# Side-chain changes in a minibinder against a peptidase C39-like domain

A protein surface that mixes nonpolar side chains, charged groups and exposed backbone poses a chemical dilemma. A partner gains by shielding the nonpolar parts from water, but pays for each polar group it buries unpaired. This problem was explored with a 76-residue minibinder against a peptidase C39-like domain-containing protein from Micromonosporaceae.

Target sequence: MQGNKNNVEETAKEMGTTEAGPQSINDITPVLNKETGKNDAYRSVEISTPDADTKQTDTLRADIVKTVDDGRAVVANIAGTSVDTDGNAHSYEGGHYISVVGYRDNGNTVKIADSADPNTASYWISVEHLADWIATRGYATS

Starting binder: MEKKLTPFQQILAILLIEKFNLAEKAFEKGDIEEYLKYRLRADELKEIAQKAPNFDPVEYKKDDGTYVVVFVEKNQ

Predicted starting complex, target first:
């Protein structure tokens, strides 16, 4: 399995040498596919509108359930402020990437893994709040 | 505060989370070969991430079996 790890590390390192890093979820999806060794294991889904509508939210819910059931995570590009199910606010200006690693209540509530906050690490958020947190951006799903 | 994760570390966190959770899923299914494959890959990615300055990756298995990964300051 030697060749795959060097290529992914080099790609991630090249992204890290740019001032802004990854510009959109479309920069993340190829890295996930390269790591997996398939060019179609992940796909990007955009929520390009200012707010997510019901269809976009339903699509996100279904994508999360499917991906998590397969043992993978959905990677979401979010910006701004959202509130978790405990009432705690989470804010990221200029964009941030989080991983969706779990769900409950048929995908209505989803578990966020946030690597940039070692004190919180994970929290639960409604799928509606997540869809709006993604809005204007997108997510990568299997 | 002025020490922030680099884009490189953000990418590695995404990959680490994926590999730890794939390994856990494989373990739950009894697929030991797949489990070891994903654990080996997670360990390789963790070693790479540990070479970056200021932060080390730390994985946590939550009570529901899911893994999360955070980066913590090295001098803590």

The structures and binding effects described here were computed, and however reasonable they look, none was measured. In each round, a script made one or two mutations in the template, the best binder so far, and the variant was compared with that template.

## Round 1: Phe71 to Tyr

Mutating Phe71 to Tyr, in the binder's second strand, had a negative predicted effect. Phe71 had formed a backbone-to-backbone hydrogen bond with target Ser115, whereas Tyr71 held no stable contact and the binder adopted another pose. Tyrosine has the same backbone groups, so its hydroxyl presumably acted indirectly. The template kept Phe71.

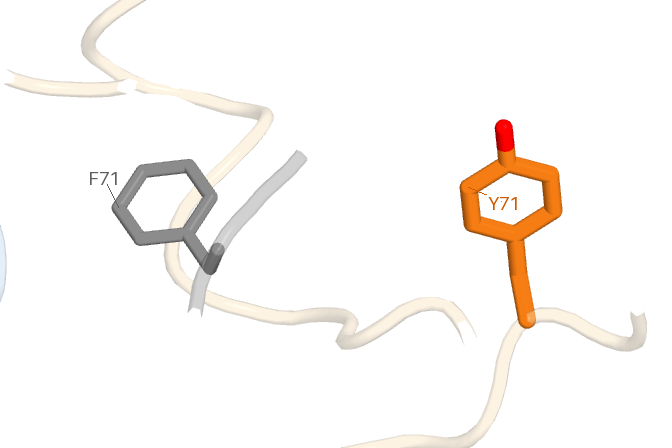
Phe71 to Tyr, with the old binder overlaid on the new pose and no target residue near enough to draw; close-ups show old side chains in gray, new ones in orange and target residues in blue. Here and below, any dashes link polar atoms that lie close in one sampled model; the discussion ignores those that don't recur across predictions.

## Round 2: Ile11 to Val and Val68 to Ala

With Ile11 changed to Val in the first helix and Val68 to Ala in the second strand, the design was expected to be a far weaker binder. Ile11 had rested against target Met15, and Val68 against target Ala113; the variant could not be placed reliably. Shortening both probably loosened nonpolar packing, though their shares could not be separated. Both mutations were discarded.

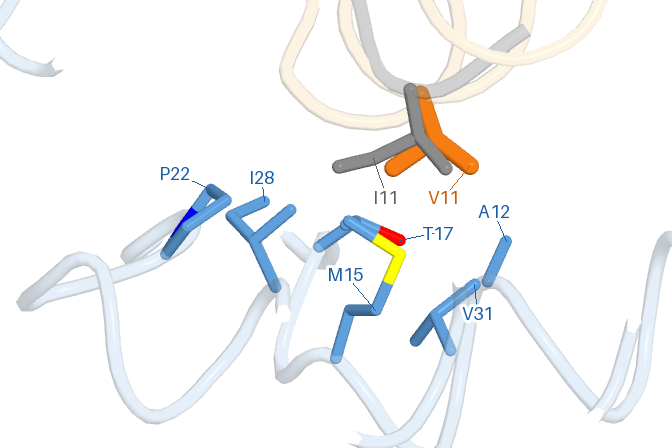
Ile11 to Val, near target Ala12, Met15 and Ile28.

## Round 3: Val70 to Ala

The mutation of Val70 to Ala, in the second strand, was predicted to be harmless. Valine had touched target Pro118 and Ala121, while alanine reached only Pro118, suggesting that the Ala121 contact was dispensable. With nothing gained, Val70 stayed.

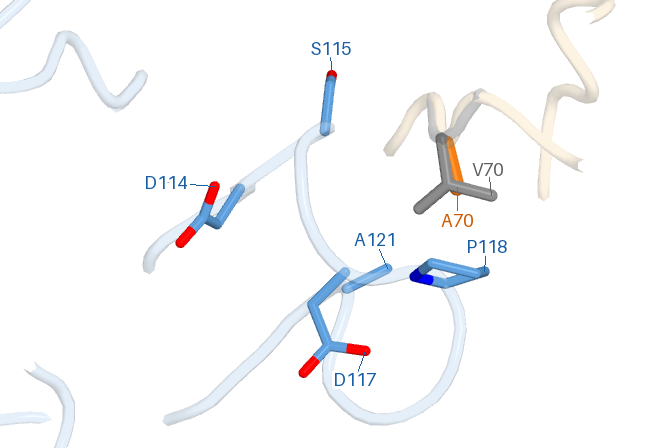
Val70 to Ala, beside target Pro118 and Ala121.

## Round 4: Phe8 to Asp and Glu18 to Phe

Two first-helix mutations, Phe8 to Asp and Glu18 to Phe, were together neither favored nor disfavored by the calculation. Position 8 moved from target Ala12 to target Val8. Glu18 had touched target Tyr42 and formed a salt bridge with target Arg72; Phe18 lay against both, and against target Leu32, Glu35 and Thr36. Binder Ile14, Ile17 and Asn21 also gained contacts. Broader packing may have offset the lost charge pair, but neither mutation was isolated, and neither was kept.

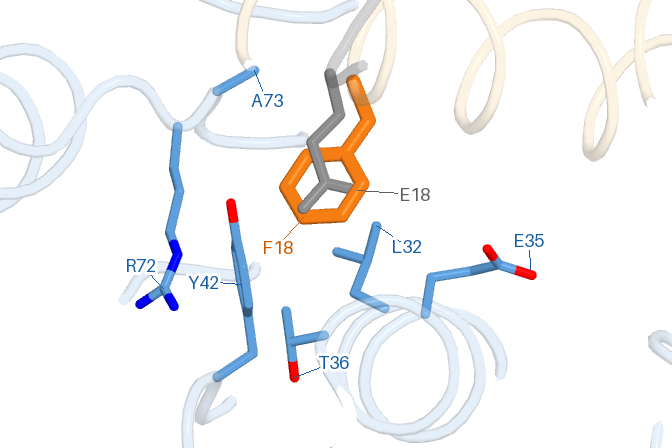
Glu18 to Phe, among target Leu32, Glu35, Thr36, Tyr42 and Arg72.

## Round 5: Ala13 to Phe

Replacing Ala13 with Phe in the first helix gave a much poorer predicted binder. Alanine had only grazed target Ser115, and with phenylalanine no trustworthy binding mode emerged. A sparse contact need not mean spare room, and the ring was probably too bulky. Ala13 was retained.

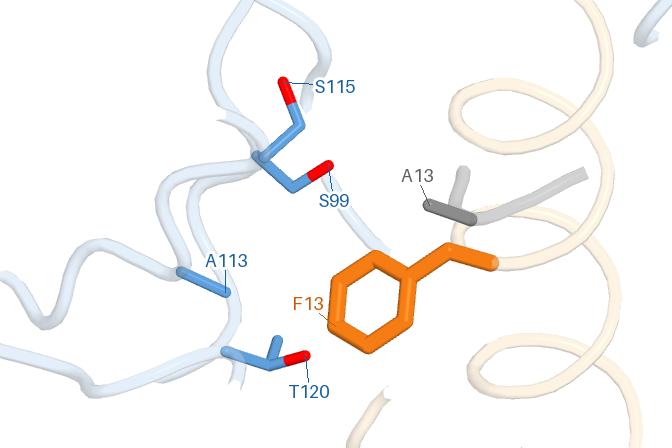
Ala13 to Phe, near target Ser99, Ala113 and Ser115.

## Round 6: Thr66 to Ile

Changing Thr66 to Ile, in the second strand, had a positive predicted effect. Threonine had touched target Val101 and hydrogen-bonded to target Lys111. Isoleucine gave up the bond but kept the Val101 contact, and binder Pro7 gained one with target Pro22. A wholly nonpolar side chain probably suited the valine better, while a hydrogen bond that competes with water is often worth little. This variant became the template.

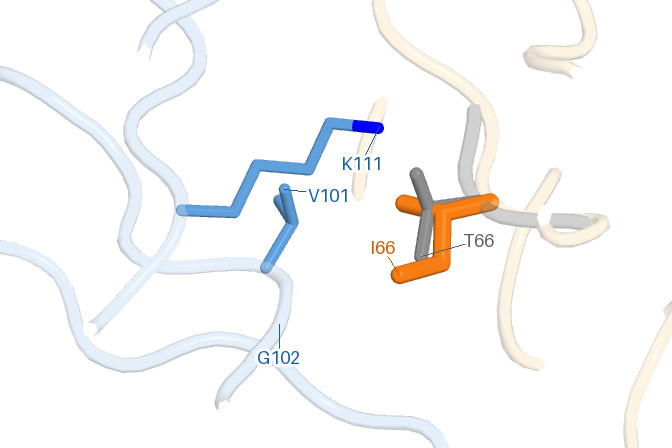
Thr66 to Ile, beside target Val101 and Lys111.

## Round 7: Pro7 to Leu

The mutation of Pro7 to Leu, early in the first helix, was favored by the calculation. Proline had lain against target Gly16, Gly21 and Pro22. Leucine kept Pro22 and exchanged the glycines for target Met15 and Tyr97, while binder Ile11 gained target Ile28. Its longer side chain apparently reached a hydrophobic patch that proline could not. Leu7 joined the template.

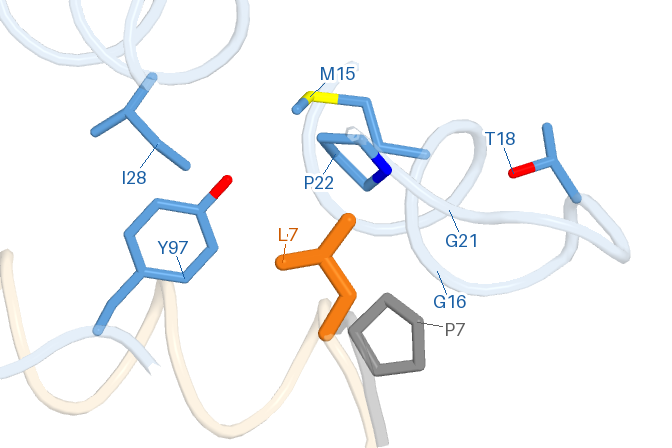
Pro7 to Leu, with target Met15, Gly16, Gly21, Pro22 and Tyr97.

## Round 8: Leu7 to Glu and Ala13 to Leu

Combining Leu7 to Glu with Ala13 to Leu in the first helix was predicted to be very harmful. No dependable pose remained in which to trace the former contacts, those of Leu7 with target Met15, Pro22 and Tyr97 and the faint one of Ala13 with target Ser115. A carboxylate in a nonpolar patch, renewed crowding at position 13, or both could have been responsible. The template stood.

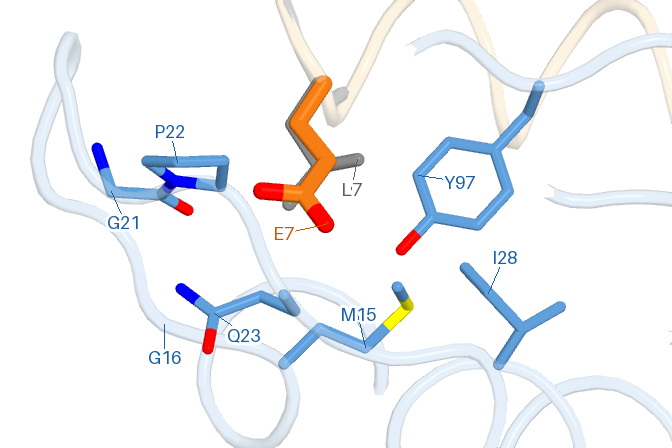
Leu7 to Glu, near target Met15, Pro22 and Tyr97.

## Round 9: Leu22 to Ile

The first-helix mutation Leu22 to Ile produced a poorer predicted binder. Leucine had packed against target Gly71 and Arg72; isoleucine packed against Arg72 and met Gly71 through a backbone hydrogen bond. These contacts did not clearly explain the decline, although branching at the β-carbon generally suits helices less well. Leu22 remained.

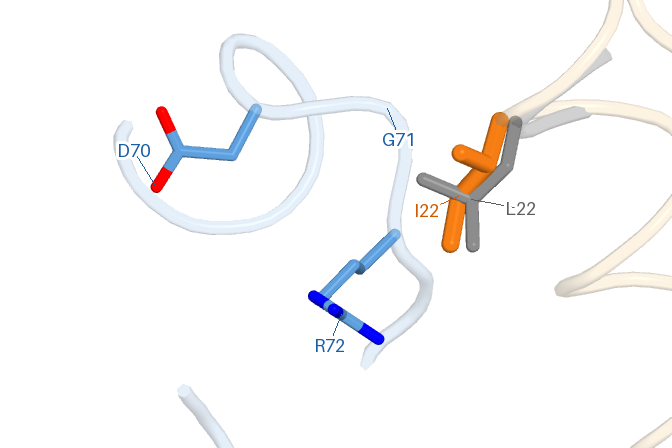
Leu22 to Ile, beside target Gly71 and Arg72.

## Round 10: Val69 to Lys

Mutating Val69 to Lys in the second strand was strongly disfavored by the calculation. Valine had merely brushed target Asp114 and Ser115, and lysine found no lasting partner. Binder Tyr67 gained packing and a hydrogen bond with target Lys111, but binder Ile66, Val68 and Val70 lost target Val101, Ala113 and Ala121, respectively. The long, charged side chain seemed to have unseated the strand, and it was not adopted.

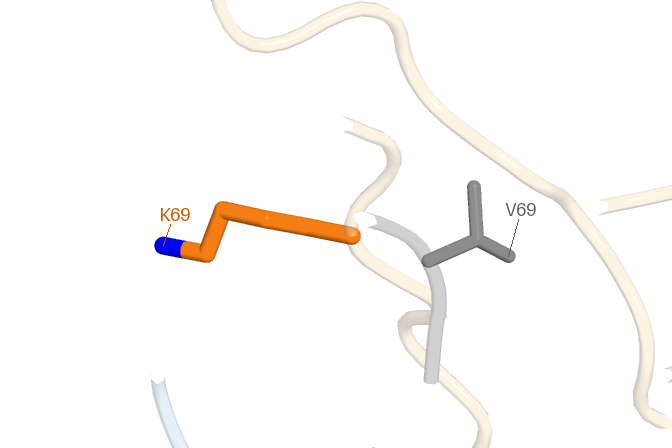
Val69 to Lys, with no target residue close enough to draw.

## Round 11: Lys3 to Leu and Lys25 to His

A variant with Lys3 changed to Leu in the N-terminal loop and Lys25 to His in the first helix was expected to be a stronger binder. Lys3 had had no consistent partner, whereas Leu3 packed against target Pro118 and formed a backbone hydrogen bond with target Ala116. His25 kept the lysine's contact with target Gly71 and added target Asp70. Binder Glu2 and Ile14 also gained target Tyr92 and Tyr97, respectively. Anchoring of the loop and wider contact by the imidazole ring were both plausible causes. The pair entered the template together.

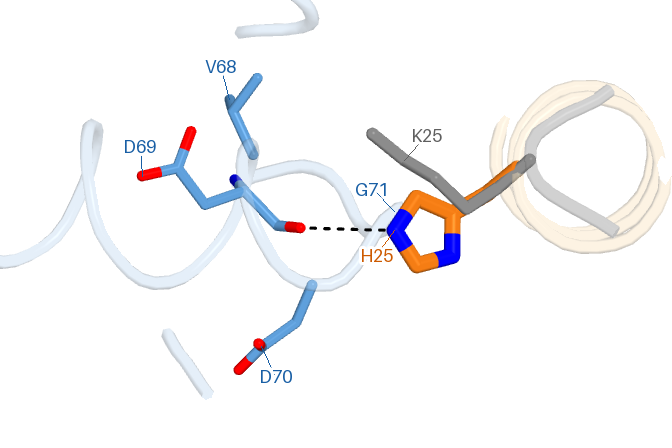
Lys25 to His, beside target Asp70 and Gly71.

## Round 12: Leu22 to Phe and Phe71 to His

Pairing Leu22 to Phe in the first helix with Phe71 to His in the second strand had a strongly negative predicted effect. Phe22 still touched target Gly71 and Arg72, but lacked the backbone hydrogen bond to Gly71 that Leu22 made in this template. His71, like Tyr71 earlier, lost the bond to target Ser115. Binder Val70 also left target Ser115 and Pro118, although binder Ile17 and Asp64 gained contacts. Either mutation may have disturbed the fit, and both were dropped.

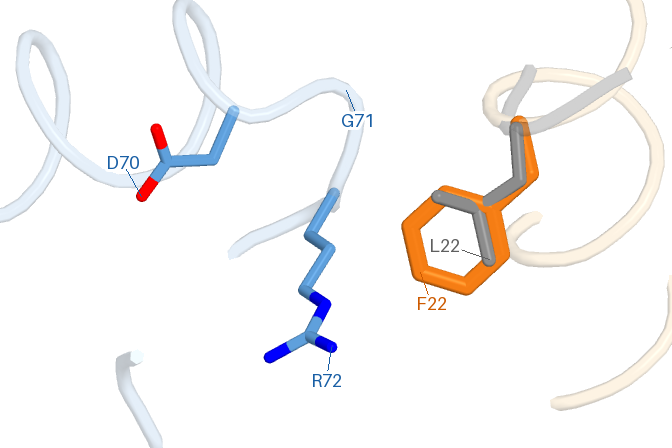
Leu22 to Phe, near target Asp70, Gly71 and Arg72.

## Round 13: Ile66 to Gly and Val70 to Phe

The second-strand mutations Ile66 to Gly and Val70 to Phe yielded a far poorer predicted binder. Ile66 had by then packed against target Val101 and Lys111, while glycine scarcely reached Lys111. Phe70 kept valine's partners, target Ser115, Pro118 and Ala121, and binder Asp64 gained packing and a hydrogen bond with target Trp124. Glycine removed packing and tends to destabilize strands, making it a likely cause, but strain from the larger ring could not be excluded. Neither was carried forward.

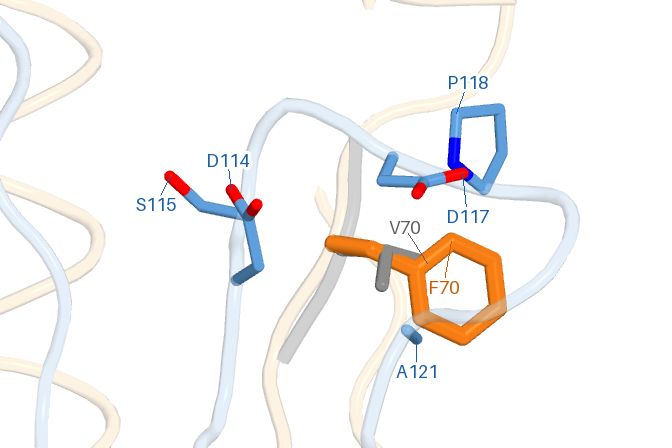
Val70 to Phe, beside target Ser115, Pro118 and Ala121.

## Round 14: Phe8 to Tyr

Changing Phe8 to Tyr in the first helix had a neutral predicted effect. Both rings rested on target Ala12 and Lys13, so the hydroxyl apparently neither helped nor interfered. The template kept Phe8.

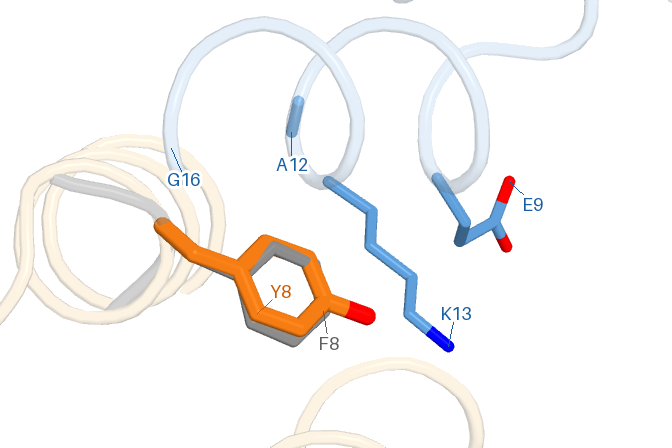
Phe8 to Tyr, against target Ala12 and Lys13.

## Round 15: Phe8 to Arg

Replacing Phe8 with Arg was predicted to be harmless. Arginine touched target Ala12 but no longer Lys13. Binder Ile11 lost target Ala12, and target Glu9 lost its salt bridge with binder Arg41 and its contact with binder Ile48. This part of the interface therefore seemed forgiving, but Arg8 offered no advantage and was set aside.

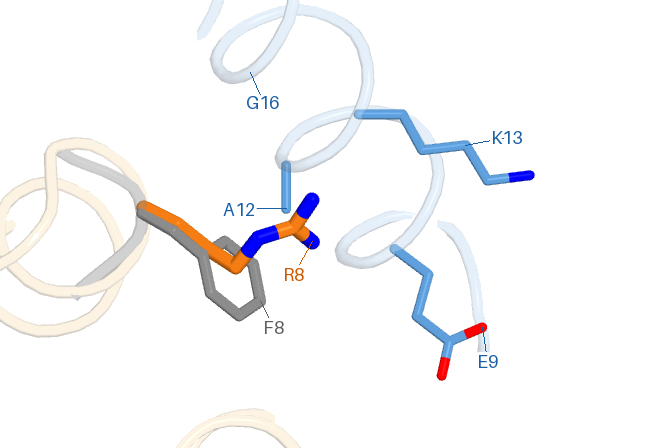
Phe8 to Arg, near target Glu9, Ala12 and Lys13.

## Round 16: Glu2 to Phe

With Glu2 mutated to Phe in the N-terminal loop, the design was expected to bind about as well as the template. Phenylalanine kept the contact with target Tyr92 and added target Asp117. An extra contact so near the chain end evidently contributed little, and Glu2 stayed.

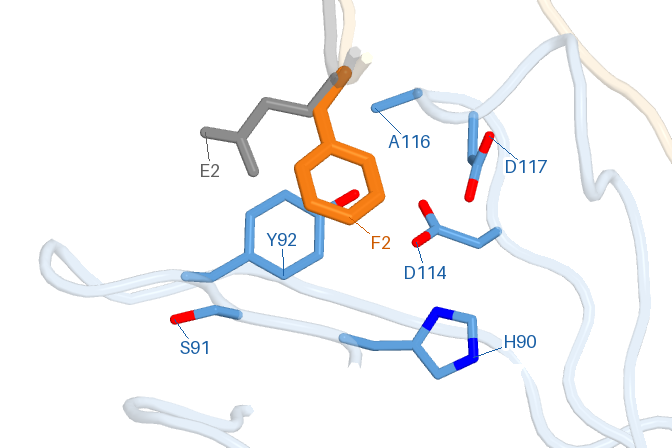
Glu2 to Phe, beside target Tyr92 and Asp117.

## What the target asks of a binder

The best design came from round 11 and carried Lys3 to Leu, Pro7 to Leu, Lys25 to His and Thr66 to Ile. It was a far better predicted binder than the starting design, with a confidently modelled interface.

Final binder: MELKLTLFQQILAILLIEKFNLAEHAFEKGDIEEYLKYRLRADELKEIAQKAPNFDPVEYKKDDGIYVVVFVEKNQ

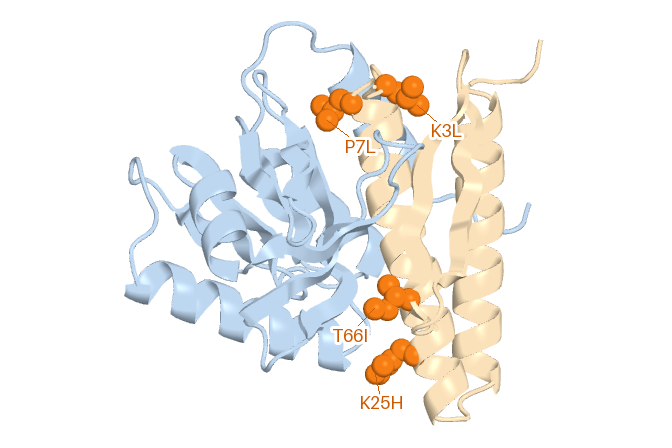
The final complex, with the target in pale blue, the binder in pale orange and the side chains that differ from the start as orange spheres.

The predictions favored aliphatic side chains on the target's nonpolar patches, most clearly binder Leu7 against target Met15 and Tyr97, and binder Ile66 against target Val101. Binder Ile11 and Ile14 extended the first patch to target Ile28 and Val75, and binder Val68 covered target Ala113. Binder Leu3 and His25 were favored as a pair.

Backbone hydrogen bonds joined binder Leu3, Leu22 and Phe71 to target Ala116, Gly71 and Ser115, respectively. Salt bridges linked binder Glu18 to target Arg72, binder Lys19 and Arg41 to target Glu35, and binder Asp64 to target Lys111, although none was shown to be essential. Binder positions 2 and 8 tolerated quite different side chains, and position 70 accepted alanine.

The calculations argued for a small residue at binder position 13, leucine at 22, valine at 69 and phenylalanine at 71. They disfavored bulk at 13, β-branching at 22, lysine at 69 and tyrosine at 71. On the weaker evidence of paired mutations, they also counselled against a negative charge at 7 and against shortening the side chains at 11, 66 and 68.